Interviewer: A proline juts from a loop just beyond a strand of our target, a TNase-like domain-containing protein from candidate-phylum bacteria.

The target sequence is: MALAGRASALLLPLALGLDVPPALAARLEGTVVRVVDGDTIHVKVGERVEKVRYIGVNTPEVHHPTKGEEPGGREAACVNRDLVAGRQVRLELDAQTHDRYGRVLAYVWVDGAMINAELVRLGYAQVMTIPPNVRHQALFLRLQREARAAERGLWGRAPALTEGRACK

The starting minibinder is: MYEYISNKKYLEIIKKFKEGEPGNENFTIELFGKEYDVTFFKNGSYKIKEKDSDKVYDGIVFKWDPKKKKFLVELPE

A model of the two together, with the target as the first chain:
């Protein structure tokens, strides 16, 4: 006699990392161990180091080929470093959790402040949208308009980056 | 191929992506003078297929252009 009691596997853990639905914000925590540029960091999560790309924003590239870096890239990287270097962060995921390079796509939080948003608000990042990761796009658009109107960061007069005074 | 779109058109397209459901409905967007069918899959990915063509794209990128004050839309290979 097979009575259908309550034989459900209800004791499974509630928070399964890879099983988190795209509509729910999955959260990871870790310590920033490297700042690559204005929109990319490395975060130690447990025993692993994750490469993290900020969702919804873009900053000028910071590379040193023989021809130099994009204007404002050093400033954006410097501001990002001031905001996150060595800090504990929370990583809020959106619908797509990784890009084709294996980087974690995240909204990055330090002490209740979203760094993606702060970079836009300060005028060091521009909105760049890649669906399906669109949770905070209205916020970023508003912050970009405000930063442009206030001529903050890279929206203002170009600083003399050749003087070596980026972000300071 | 690149196209500049208004903020209004950008918001309309993003709304459709926010409302999209895996494994259910396609929606259509208009870019480059053509129609594209967007299909969501249960694994969270999507495909963009150009109507009347075999061309399929795995993603779409919207970049703000400060000089144009518009979004540049890109369908990467």
């Amino acid at each position: 006699m097979a009575l259908a009691g309550r034989a459900s596997a209800l004791l499974l853990p509630l928070a399964l990392g890879l099983d988190v639905p795209p509509a729910l914000a999955a959260r990871l925590e870790g310590t920033v161990v490297r700042v690559v540029d204005g929109d990319t960091i490395h975060v130690k999560v447990g025993e692993r180091v994750e490469k993290v790309r900020y969702i919804g924003v873009n900053t000028p590239e910071v590379h040193h080929p023989t021809k130099g870096e994009e204007p404002g890239g050093r400033e954006a990287a410097c501001v990002n470093r001031d905001l996150v270097a060595g800090r504990q962060v929370r990583l809020e995921l959106d619908a797509q959790t990784h890009d084709r390079y294996g980087r974690v796509l995240a909204y990055v939080w330090v002490d209740g402040a979203m760094i993606n948003a702060e970079l836009v608000r300060l005028g060091y990042a521009q909105v760049m949208t890649i669906p399906p990761n669109v949770r905070h796009q209205a916020l970023f658009l508003r912050l970009q308009r405000e930063a442009r109107a206030a001529e903050r960061g890279l929206w203002g007069r170009a600083p003399a980056l050749t003087e070596g005074r980026a972000c300071k | 191929m690149y196209e500049y779109i208004s903020n209004k058109k950008y918001l309309e397209i993003i709304k459709k992506f926010k409302e999209g459901e895996p494994g259910n409905e396609n929606f259509t967007i208009e870019l480059f003078g053509k129609e594209y069918d967007v299909t969501f899959f249960k694994n969270g990915s999507y495909k963009i297929k150009e109507k009347d063509s075999d061309k399929v794209y795995d993603g779409i990128v919207f970049k703000w252009d400060p000089k144009k004050k518009k979004f540049l839309v890109e369908l990467p290979e």

How do they meet?

Designer: That proline, Pro131, lies against binder Phe17, Tyr46, Ile60 and Phe62. The binder's fifth strand pairs with the target backbone at Val127 and Thr129, while its helix covers Val134 and Leu141. Residues we mention up to 77 are the binder's, and higher ones the target's. All structures and binding effects here are computed, not measured.

Interviewer: What does F17I/Y46W/V61W/K63M do?

Designer: Computed binding goes down sharply, and no reliable pose emerges. Two rings around Pro131 are replaced, along with two strand residues touching Met128. The fit may be disrupted, but no single replacement can be blamed.

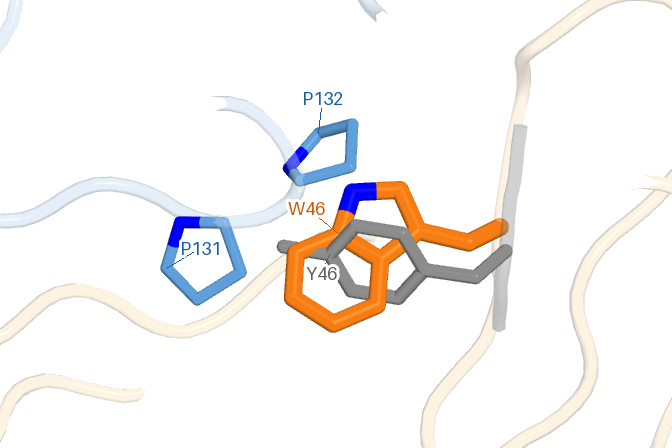
Y46W is overlaid on the earlier pose, with the old side chain gray, the new one orange, and target Pro131 and Pro132 blue. Dashes in these pictures mark polar contacts in a single prediction; the description keeps to bonds found in a majority of the models.

Interviewer: And N24I/Y46E/P66K/P76I?

Designer: This is expected to hurt greatly, and the binder's placement becomes uncertain. Tyr46 covered Pro131 and Pro132 and hydrogen-bonded to the Pro131 backbone, while Pro66 rested on Trp155. Charged replacements probably suit those nonpolar surfaces poorly.

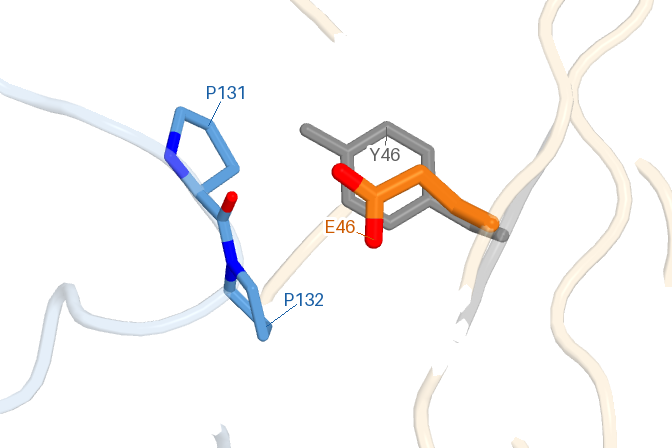
Y46E is overlaid on the earlier pose beside target Pro131 and Pro132.

Interviewer: What about N7E/K18A/F62M?

Designer: Predicted binding is much improved, making this the running best. In the helix, Asn7 had no lasting contact, whereas Glu7 lies against Leu141 and forms a salt bridge with Arg145. Ala18 largely withdraws from Val134, Met62 keeps the phenylalanine's contacts, and Trp64 gains a backbone hydrogen bond to Gln126. The charge pair is a plausible contributor, though it is not isolated.

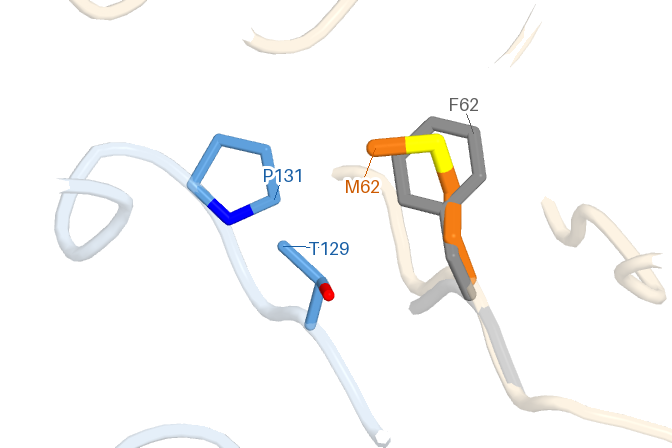
F62M is shown with target Thr129 and Pro131.

Interviewer: From there, L11V/F17R/I60M/M62N?

Designer: It is expected to reduce affinity severely, with no trustworthy pose. Leu11, which touched Ala138 and Leu141, shrinks, and two nonpolar neighbours of Pro131 become charged or polar. That may leave the proline poorly covered.

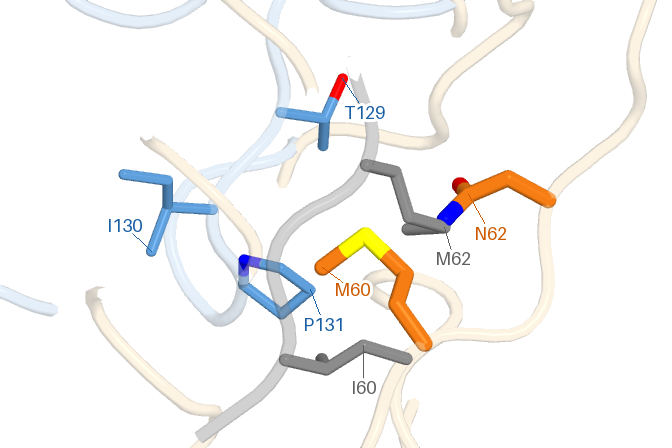
M62N and I60M are overlaid on the earlier pose near target Thr129, Ile130 and Pro131.

Interviewer: How does I14V/E19K/I60L/K69E fare?

Designer: Computed binding goes up, and all four replacements carry forward. On the sixth strand, Lys69 sat near the similarly charged Arg148, and Glu69 makes a salt bridge instead, which may help. Val14 keeps Val134 and Gln137 but loses Ala138, Leu60 stays on Pro131 as Met62 leaves it, and Lys19 makes no lasting contact.

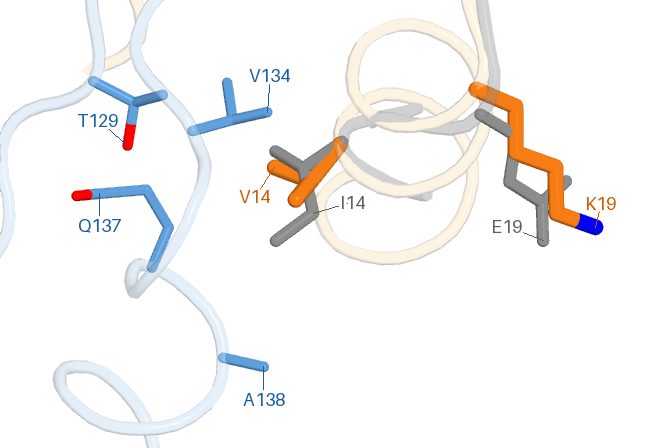
I14V and E19K are shown with target Thr129, Val134, Gln137 and Ala138.

Interviewer: And Y2K/N26T/T39D?

Designer: Predicted binding is essentially unchanged, so the running best stands. These loop and strand positions sit off the interface. Phe40 gains contact with Pro132 and Tyr46 loses its hydrogen bond, suggesting that bond is dispensable.

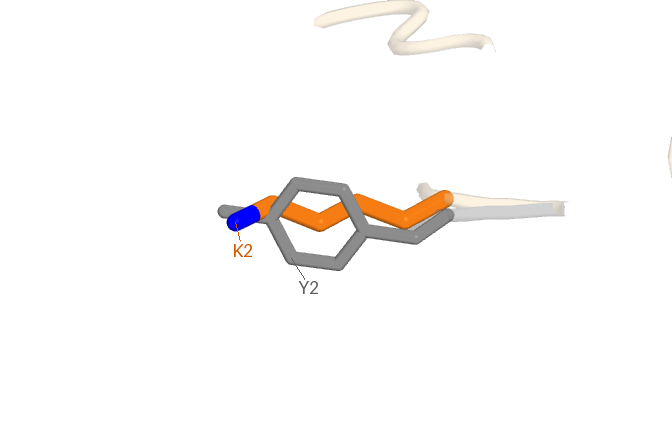
Y2K is shown with no target residue near enough to draw.

Interviewer: What happens with L60A/M62V/P66V/E69D?

Designer: Computed binding falls steeply. Val62, Val66 and Asp69 keep their predecessors' contacts, but the small Ala60 only grazes Pro131, and Trp64 loses its backbone bonds to Gln126 and Val127. Thinner packing may loosen the strand pairing.

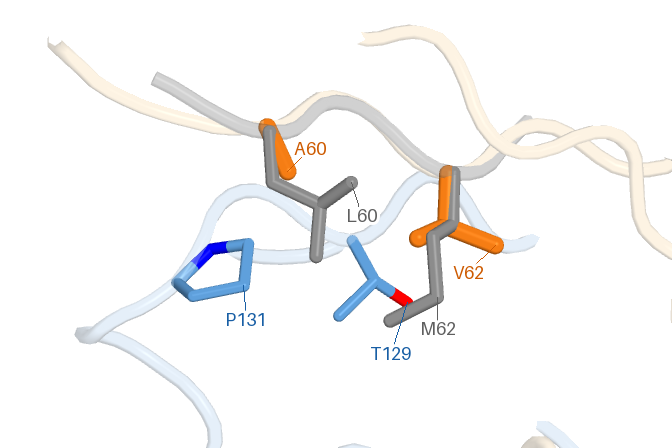
M62V and L60A are shown with target Thr129 and Pro131.

Interviewer: And with F17L/F40Y/F71Y?

Designer: Predicted binding stays about level, and nothing is kept. Leu17 covers Pro131 and Val134 as phenylalanine did, so a ring seems optional there. Tyr71 trades packing against Val127 for a hydrogen bond to Gln144, and Tyr40 gives up a faint contact with Pro132.

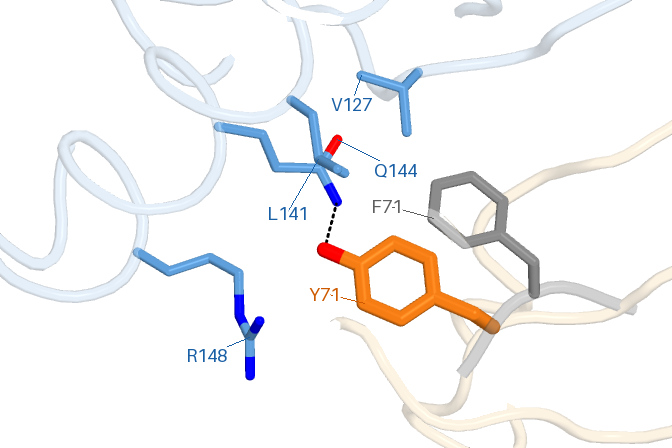
F71Y is shown with target Val127, Leu141, Gln144 and Arg148.

Interviewer: What of V14L/Y46F/W64Q/P66E?

Designer: These are expected to hurt badly. Trp64 spread its ring against Gln144 and Arg148 and paired with the Val127 backbone, whereas Gln64 only hydrogen-bonds to Gln144. Glu66 leaves Trp155 for a backbone bond with Arg148, and the Glu69 salt bridge disappears. Leu14 and Phe46 keep their packing, though Phe46 lacks the hydrogen bond, so the damage probably centres on positions 64 and 66.

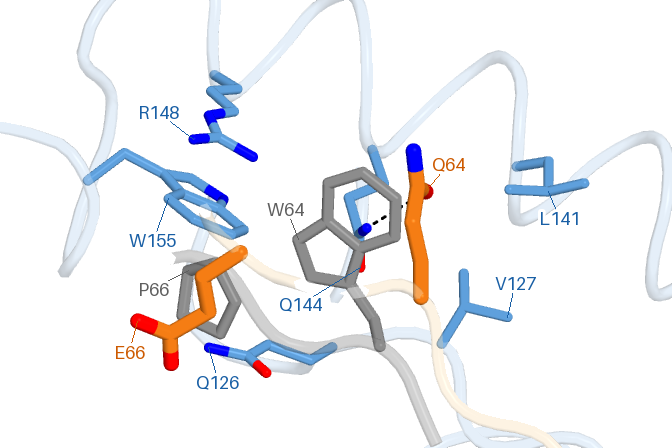
W64Q and P66E are shown with target Val127, Gln144, Arg148 and Trp155.

Interviewer: How about E7D/F40S/F41Y/L60M?

Designer: Computed binding hardly moves, and the running best stays. The shorter Asp7 still pairs with Arg145, and Met60 still covers Pro131, so both preserve the local chemistry. Positions 40 and 41, on the third strand, make little or no contact.

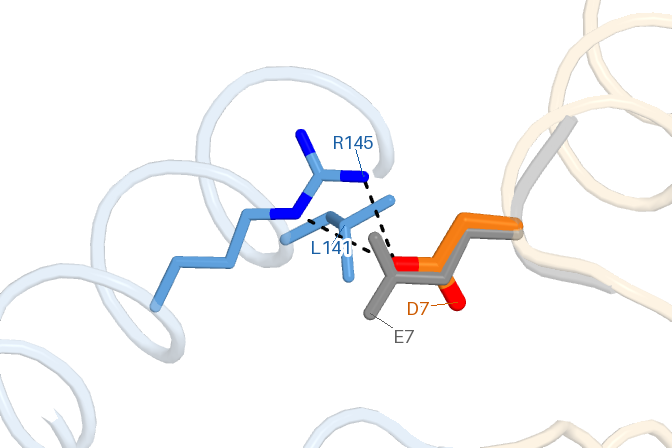
E7D is shown with target Leu141 and Arg145.

Interviewer: And A18N/G23V/M62F/E69K?

Designer: Predicted binding is about the same, so none is adopted. Asn18 reaches Val134, Phe62 regains Pro131, and Val23 stays clear of the target. Lys69 again faces Arg148 with a like charge, so either that salt bridge matters little or the added packing offsets its loss.

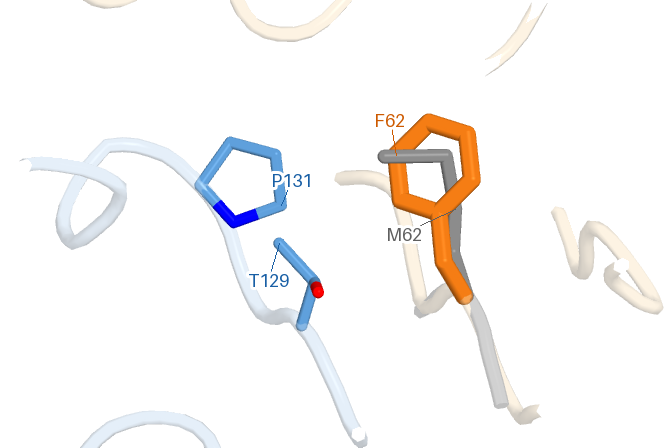
M62F is shown with target Thr129 and Pro131.

Interviewer: What does E7V/L60F/W64Y/F71Y give?

Designer: A large drop in computed binding. Val7 cannot pair with Arg145, and Tyr71 scarcely reaches Val127 or Leu141. Tyr64 hydrogen-bonds to Arg148 but loses the backbone pairing, while Phe60 stays on Pro131. Several losses probably add up.

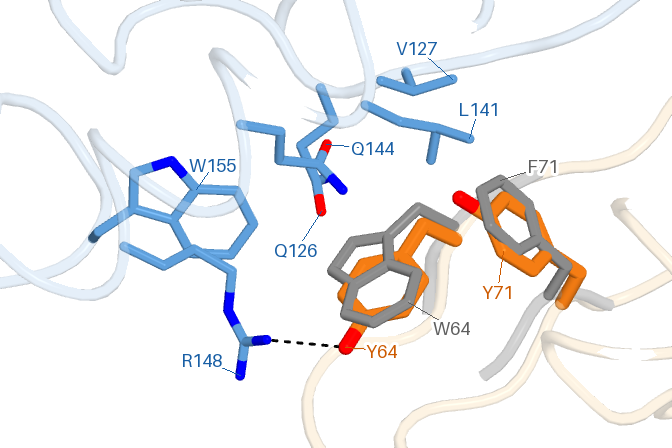
W64Y and F71Y are shown with target Val127, Leu141, Gln144 and Arg148.

Interviewer: And Y2K/A18N/V56I/L60M?

Designer: This design is expected to leave affinity much as it is, and is set aside. Asn18 adds contact with Val134, methionine again substitutes for leucine against Pro131, and the other two lie outside the interface.

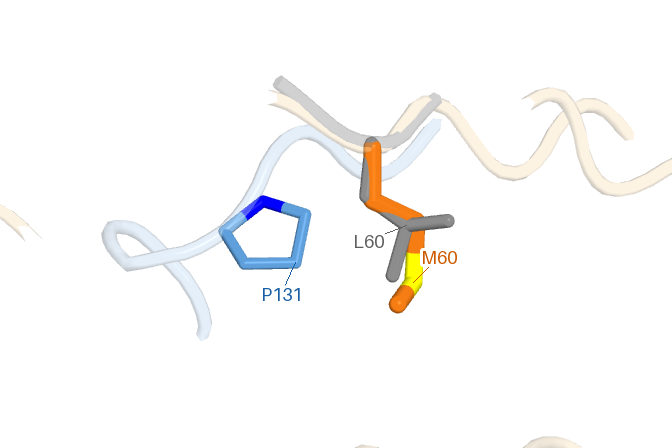
L60M is shown with target Pro131.

Interviewer: What about E7Q/A18I/Y46D?

Designer: Predicted binding is greatly reduced, without a dependable pose. Gln7 removes the charge that paired with Arg145, Ile18 adds bulk near Val134, and Asp46 puts a short acid where a ring covered two prolines. That last change resembles Y46E, though neither occurs alone.

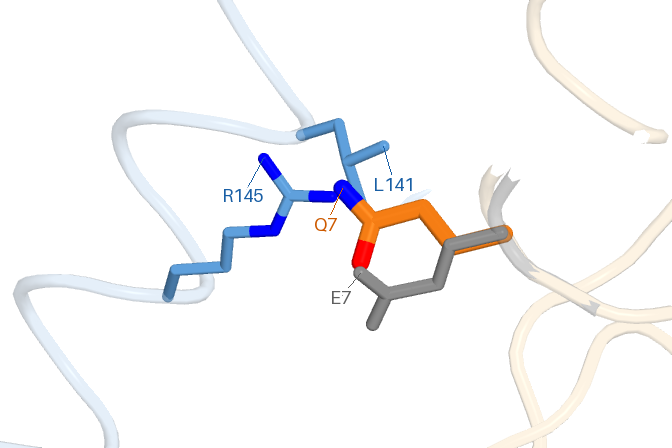
E7Q is overlaid on the earlier pose beside target Leu141 and Arg145.

Interviewer: And G23T/E25S/T39D/P76I?

Designer: It is expected to enhance affinity and becomes the running best. None of these positions holds a contact before or after. Glu21, in the helix, newly touches Ala95 and Pro132, but the contacts do not explain how the replacements help.

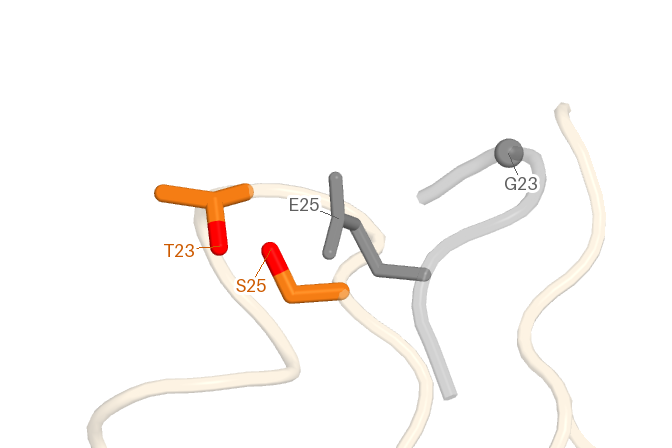
G23T and E25S are shown with the old binder overlaid on the new pose and no target residue near enough to draw.

Interviewer: How does E7R/Y10I/L11F/M62Q fare?

Designer: Computed binding goes far down, and the pose is unresolved. Arg7 would face the positive Arg145, and Ile10 lacks the hydroxyl that bonded to Thr129. Phe11 adds bulk near Ala138 and Leu141, while Gln62 makes a strand contact polar. Any of these could contribute.

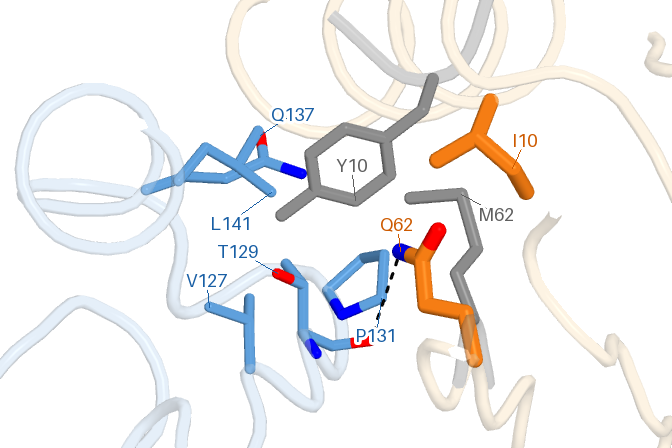
M62Q and Y10I are shown with target Val127, Thr129, Pro131, Gln137 and Leu141.

Interviewer: Which design comes out best overall?

Designer: The one combining N7E/K18A/F62M, I14V/E19K/I60L/K69E and G23T/E25S/T39D/P76I, with predicted binding far above the start.

Its sequence is: MYEYISEKKYLEIVKKFAKGEPTNSNFTIELFGKEYDVDFFKNGSYKIKEKDSDKVYDGLVMKWDPKKEKFLVELIE

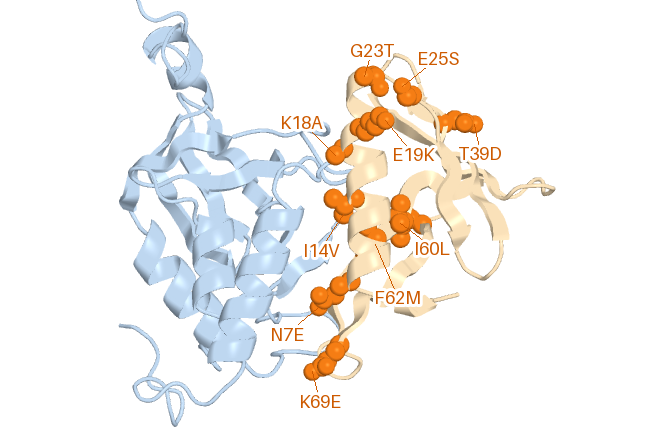
The final complex shows the target pale blue, the binder pale orange, and side chains that differ from the start as orange spheres.

Interviewer: So what does this target want from a binder?

Designer: The predictions favor a strand paired with Thr129 and Val127 through binder positions 62 and 64, with tryptophan at 64 against Gln144 and Arg148. Around Pro131 they favor largely nonpolar cover: Tyr46, phenylalanine or leucine at 17, leucine or methionine at 60, and methionine or phenylalanine at 62. Tyr10, Leu11 and Phe71 cover Leu141, and Pro66 meets Trp155. An acid at 7 complements Arg145, and one at 69 complements Arg148, on weaker evidence.

Since replacements come in groups, these preferences are inferences. The predictions argue against charges at 17 or 46, a tiny residue at 60, a smaller side chain at 64, and losing the acid at 7.